# An antibody Fv at a lysine-bearing loop of a *Microbulbifer* isomerase

A loop lysine was the most distinctive residue of the site on 5-carboxymethyl-2-hydroxymuconate isomerase from *Microbulbifer*. In the starting model, all three heavy-chain CDRs of an antibody Fv converged on it, while the light chain reached toward another loop and the target's C-terminal region.

Target sequence: MPHCVIHCPSVFIKEVDISALMTAVYHAAESSGLFKQGDIKVRIMPTEYYLVGHTSAVFAHLECSLLSGRTLEQRQNLSQLLTKAMCESLPGVETLSVEVREIVKSAYCNREALEVTDK

Starting Fv: VH: QVQLQQSGPGLVKPSQTLSLTCGISGDSVSSINSAWNWLRQSPSRGLEWLGRTYFLRKWTNDYAVSMKSRITINPDTSRNQFSLQLNSVTPEDTAVYYCARARDFLGDGNHDGLDVWGRGTLVTVSS VL: QSVLTQPPSASGTPGQRVTISCSGSSSLIEDGEVNWYQQVPGKPPKLLIYYDNRRFSGVSDRFSGSKSGTSASLAISGLQSEDEADYYCEAYEVELSALVFGGGTKLTVL

Every structure and effect described here was computed, the effects from how a predicted interface was rated, and none was measured. Residues are numbered sequentially along each chain; those of the antibody are marked VH or VL. Each variant was built on and compared with the reference, the best design up to that point.

## 1. VH Leu106

With proline in place of VH Leu106, predicted binding was diminished. The leucine, in CDR-H3, had rested against target Leu67, Lys105 and Tyr108, and its backbone had hydrogen-bonded to target Asn110. The variant could not be placed reliably on the target, so its contacts were unknown. Proline has less reach, lacks an amide hydrogen and restricts the backbone, any of which might have unsettled the loop. The leucine stayed.

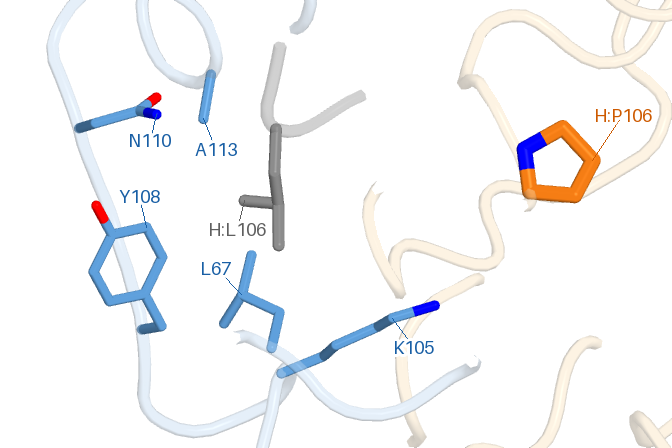
Proline in place of VH Leu106, laid onto the earlier pose near target Leu67, Lys105, Tyr108 and Asn110, with the old side chain gray, the new one orange and target residues blue. Only one of the repeated predictions is pictured each time, with dashes for its possible hydrogen bonds; the description keeps to bonds found in a majority of the models.

## 2. VH Arg57 and Asn110

Introducing glutamine in place of both VH Arg57 and VH Asn110 brought a predicted improvement in binding. In CDR-H2, a salt bridge to target Glu30 gave way to a hydrogen bond with the backbone of target Phe35. In CDR-H3, the longer amide kept the bond to the backbone of target Ser68 and also lay along Gly69 and Arg70. Elsewhere, VL Arg55 gained a salt bridge to target Asp118. The benefit could not be divided between the mutations, and both entered the reference.

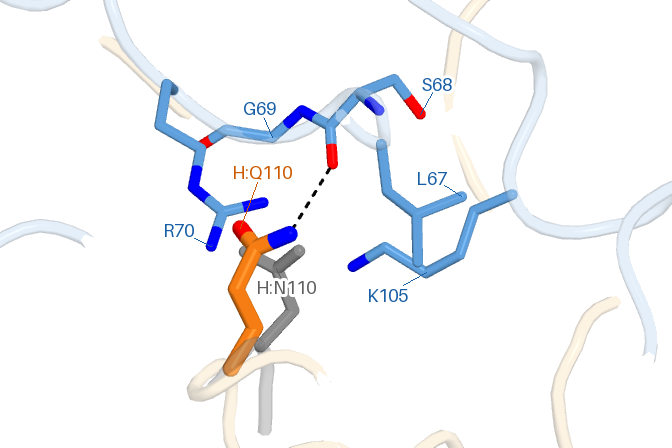
Glutamine in place of VH Asn110, with target Ser68, Gly69 and Arg70.

## 3. VH Asn33 and Asp104

With phenylalanine in place of VH Asn33 and asparagine in place of VH Asp104, the modelled grip on the target loosened greatly. Both original residues had engaged target Lys36, the loop lysine: the asparagine by a hydrogen bond, the aspartate by a salt bridge. No dependable arrangement emerged for the variant. Removing an acceptor and a negative charge together probably left the lysine poorly accommodated, although the ring's bulk could also have interfered. Neither mutation was kept.

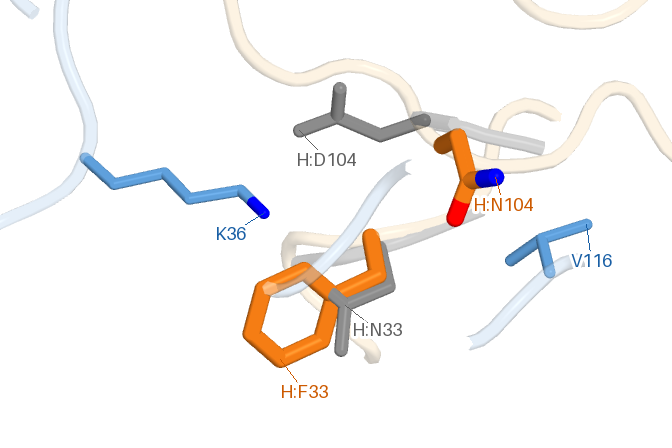
Phenylalanine in place of VH Asn33 and asparagine in place of VH Asp104, laid onto the earlier pose with target Lys36 and Val116.

## 4. VH Phe105

Isoleucine in place of VH Phe105 enhanced predicted binding. The ring had touched target Val116; the isoleucine met both Ala113 and Val116 on that helix, and its backbone bonded to target Asn110. A compact, branched side chain may have let CDR-H3 sit closer, since VH Arg103 now paired with target Glu112 and VH Gly107 formed a backbone bond with target Met1.

The gain came even though VH Asp104 approached the like-charged target Asp39 and the light chain lost links to target Asp118 and Leu72. This variant became the reference.

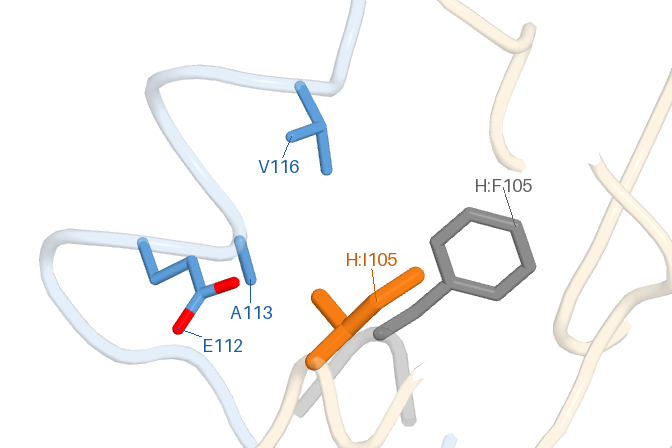
Isoleucine in place of VH Phe105, with target Glu112, Ala113 and Val116.

## 5. VH Ile32

Introducing serine in place of VH Ile32 gave an improvement in predicted binding. Either residue at this CDR-H1 position lay against target Lys36, and the light chain actually lost contacts with target Ser68 and Ser106. A small polar group might be an easier neighbour for a charged lysine, but the contacts did not explain the gain. The serine was carried forward.

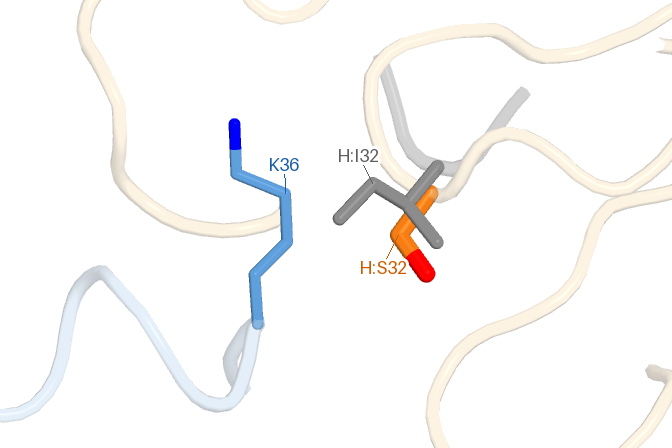
Serine in place of VH Ile32, with target Lys36.

## 6. VH Gln57

With arginine in place of VH Gln57, the computed grip neither tightened nor loosened appreciably. The glutamine had by then touched target Glu30 and Gln37 while bonding to the backbone of Phe35. The restored arginine lay against target Glu30 and Ser31 without recovering its salt bridge. This tolerance suggested that VH Gln110 had mattered more in the second variant, though the background had since changed. The glutamine remained.

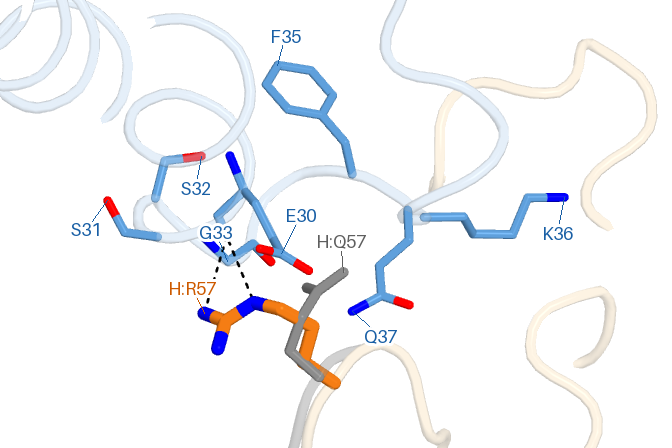
Arginine in place of VH Gln57, with target Glu30, Ser31, Phe35 and Gln37.

## 7. VL Phe56

Tyrosine in place of VL Phe56 preserved predicted binding. The phenylalanine, in CDR-L2, had only grazed target Val116 and Asp118. Tyrosine settled against Val116, but neighbouring VL Ser57 lost its contact with that valine, so one contact may simply have replaced another. The reference was unchanged.

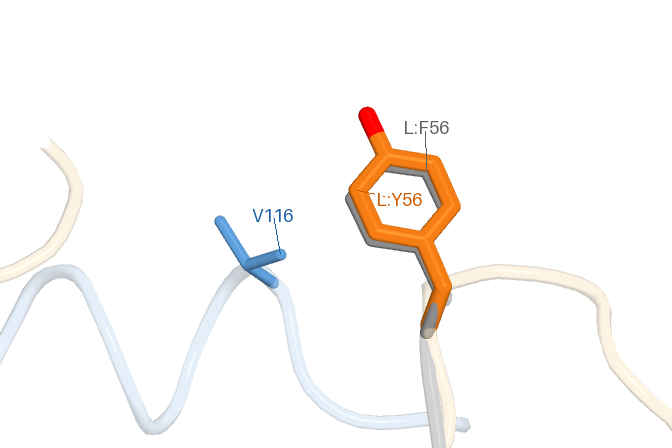
Tyrosine in place of VL Phe56, with target Val116.

## 8. VL Tyr50

Introducing tryptophan in place of VL Tyr50 led to a predicted improvement in binding. This framework residue exchanged a hydrogen bond to target Thr117 for nonpolar contact with Val116, which the broad indole ring was plausibly better suited to cover. In addition, VH Gln110 reached target Lys105, VL Asp52 bonded to target Ser106, and VL Arg55 bonded to the backbone of target Lys119. The tryptophan joined the reference.

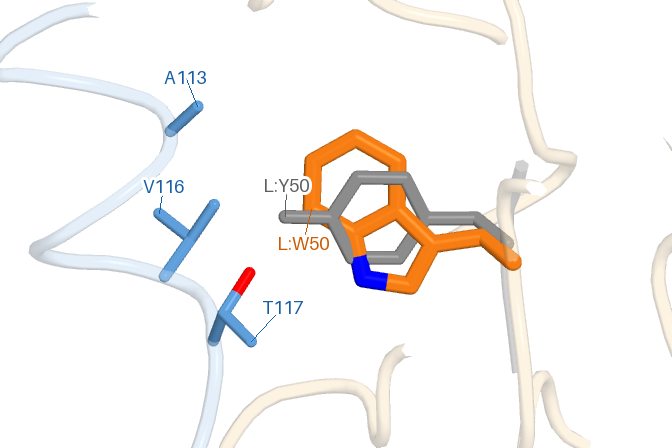
Tryptophan in place of VL Tyr50, with target Ala113, Val116 and Thr117.

## 9. VH Asp108

With glutamate in place of VH Asp108, the predicted grip loosened sharply. The aspartate had rested on target Leu67 and held Arg70 through a salt bridge and a backbone hydrogen bond. Glutamate retained these interactions and reached further, to target Met1, Pro2, Phe35, Asp39 and Leu66.

Its neighbours paid a price: VH Leu106 lost target Leu67, VH Gly107 lost target Met1, and VH Gln110 lost target Gly69. The extra methylene probably displaced the loop and pushed a charge into largely nonpolar surroundings. More contact at one residue did not mean a better interface, and the aspartate was retained.

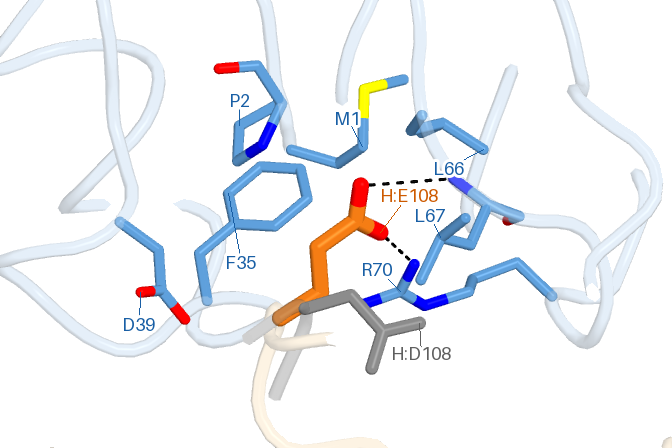
Glutamate in place of VH Asp108, with target Met1, Pro2, Phe35, Asp39, Leu66, Leu67 and Arg70.

## 10. VH Thr60 and Gly107

Arginine in place of VH Thr60, together with asparagine in place of VH Gly107, enhanced computed binding. The threonine had made no lasting contact, whereas arginine was long enough to reach from CDR-H2 to the backbone of target Gly33. Asparagine kept the backbone bond to target Met1 and added hydrogen bonds to Lys36 and Glu112. An amide can both accept and donate, which suits such oppositely charged partners.

The light chain also gained bonds to target Ser68 and Ser106, while VH Gln110 left target Lys105. Neither mutation was tested alone, and both were adopted.

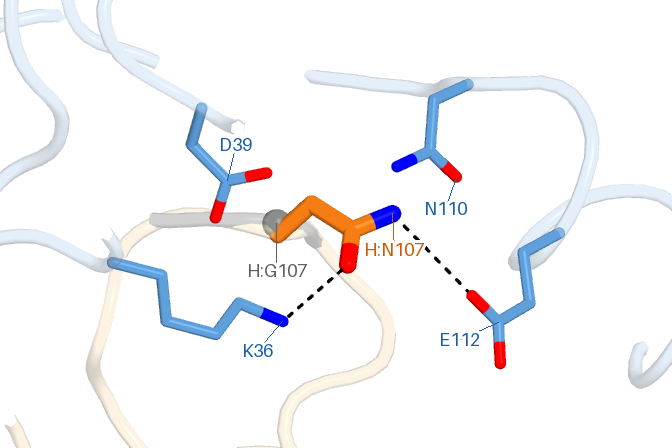
Asparagine in place of VH Gly107, with target Lys36, Asp39, Asn110 and Glu112.

## 11. VH Leu56 and VL Ser57

Introducing glutamate in place of VH Leu56 and leucine in place of VL Ser57 caused a steep decline in predicted binding. VH Leu56 had covered target Leu34, Phe35 and Lys36. Glutamate touched only Lys36, bonding to its backbone without forming a salt bridge, and VH Arg103 lost its pairing with target Glu112. VL Leu57 kept the serine's backbone bond and contact with target Val116. The lost hydrophobic cover at VH 56 was therefore the likelier cause, though it was not isolated. Both mutations were dropped.

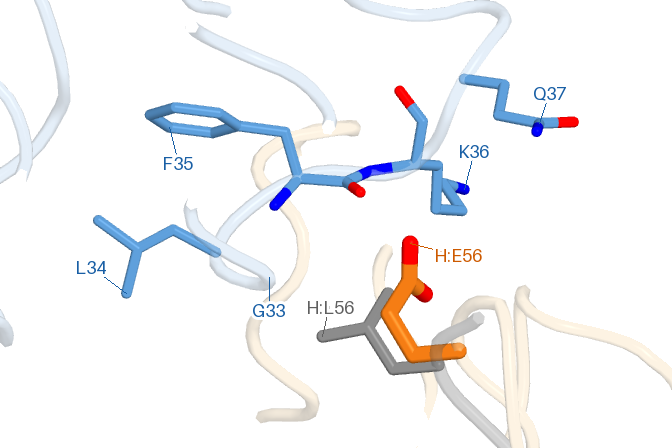
Glutamate in place of VH Leu56, with target Leu34, Phe35 and Lys36.

## 12. VL Ser57

With threonine in place of VL Ser57, the modelled grip held about steady. Both residues lay against target Val116 and bonded to it backbone to backbone. Such a bond needs no particular side chain, which may explain why an added methyl group mattered little. The serine stayed.

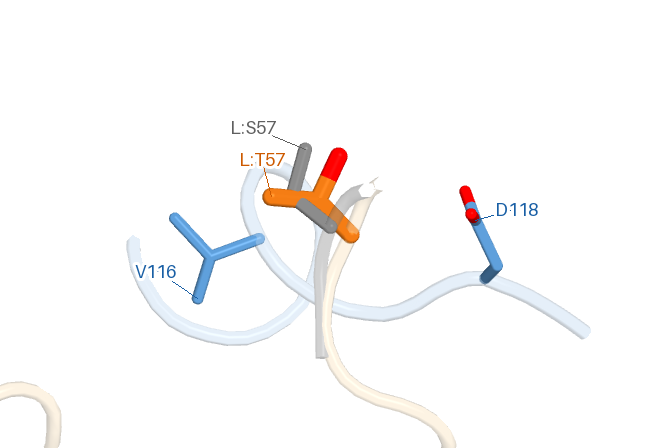
Threonine in place of VL Ser57, with target Val116 and Asp118.

## 13. VL Asp52

Glutamate in place of VL Asp52 left predicted binding essentially preserved. The aspartate had hydrogen-bonded to target Ser106, which the longer side chain only brushed. Bonds from VL Glu33 to target Ser68 and from VL Tyr51 to target Ser106 also disappeared. These polar links apparently contributed little, perhaps because water competes for them. The mutation was not taken up.

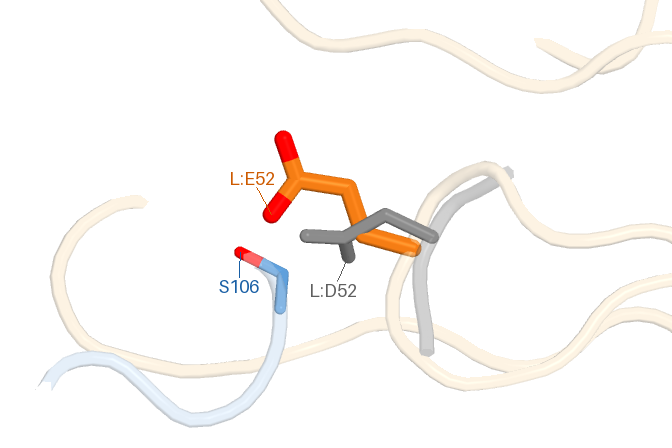
Glutamate in place of VL Asp52, with target Ser106.

## 14. VH Gln57 and VL Tyr51

Introducing glutamate in place of VH Gln57 and leucine in place of VL Tyr51 produced no real shift in predicted binding. Glutamate gave up the glutamine's bonds to the backbone of target Glu30 and Phe35 and set its charge near that of Glu30. Leucine still met target Lys105 but lost the backbone bond to Ser106.

The salt bridge from VH Arg103 to target Glu112 was also lost. New contacts may have compensated: VH Asp112 with target Lys105, VL Glu33 with target Ser106, and VL Trp50 with target Ala113. The reference stood.

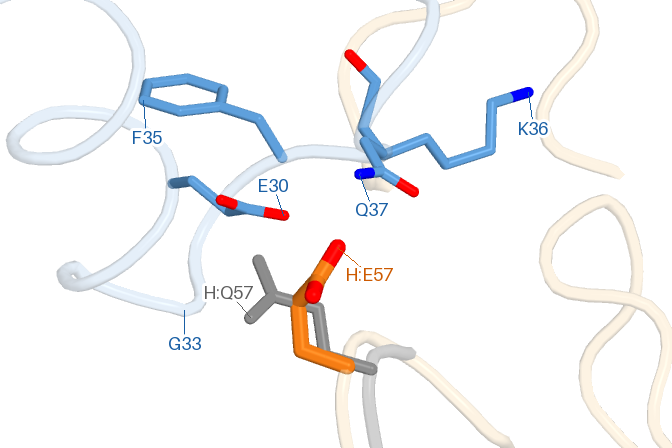
Glutamate in place of VH Gln57, with target Glu30, Phe35 and Lys36.

## The resulting design

The tenth variant was the best overall, with a confidently modelled interface and predicted binding far better than at the start. It carried Ser32, Gln57, Arg60, Ile105, Asn107 and Gln110 in VH, and Trp50 in VL.

Final Fv: VH: QVQLQQSGPGLVKPSQTLSLTCGISGDSVSSSNSAWNWLRQSPSRGLEWLGRTYFLQKWRNDYAVSMKSRITINPDTSRNQFSLQLNSVTPEDTAVYYCARARDILNDGQHDGLDVWGRGTLVTVSS VL: QSVLTQPPSASGTPGQRVTISCSGSSSLIEDGEVNWYQQVPGKPPKLLIWYDNRRFSGVSDRFSGSKSGTSASLAISGLQSEDEADYYCEAYEVELSALVFGGGTKLTVL

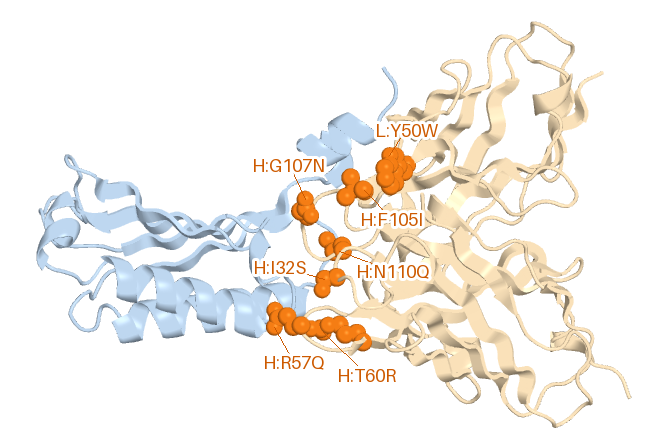
The whole final complex, with the target pale blue, the binder pale orange and the side chains that differ from the start as orange spheres.

## What the predictions favored

The predictions favored polar company for target Lys36: amides at VH 33 and 107, a carboxylate at VH 104 and a small serine at VH 32. Nonpolar surfaces were best met by leucine at VH 56 over target Leu34 and Phe35, leucine at VH 106 over target Leu67 and Tyr108, and isoleucine at VH 105 and tryptophan at VL 50 along the helix bearing target Ala113 and Val116. Around target Arg70, the models preferred the short aspartate at VH 108. Glutamine at VH 110 and arginine at VH 60 reached target backbone, although they, like the residues at VH 33, 56, 104 and 107, were assessed only in paired mutations.

VH 57 and VL 52, 56 and 57 tolerated the single mutations tried. The predictions argued against proline at VH 106, a longer acid at VH 108, stripping target Lys36 of its polar partners and, probably, a charge at VH 56.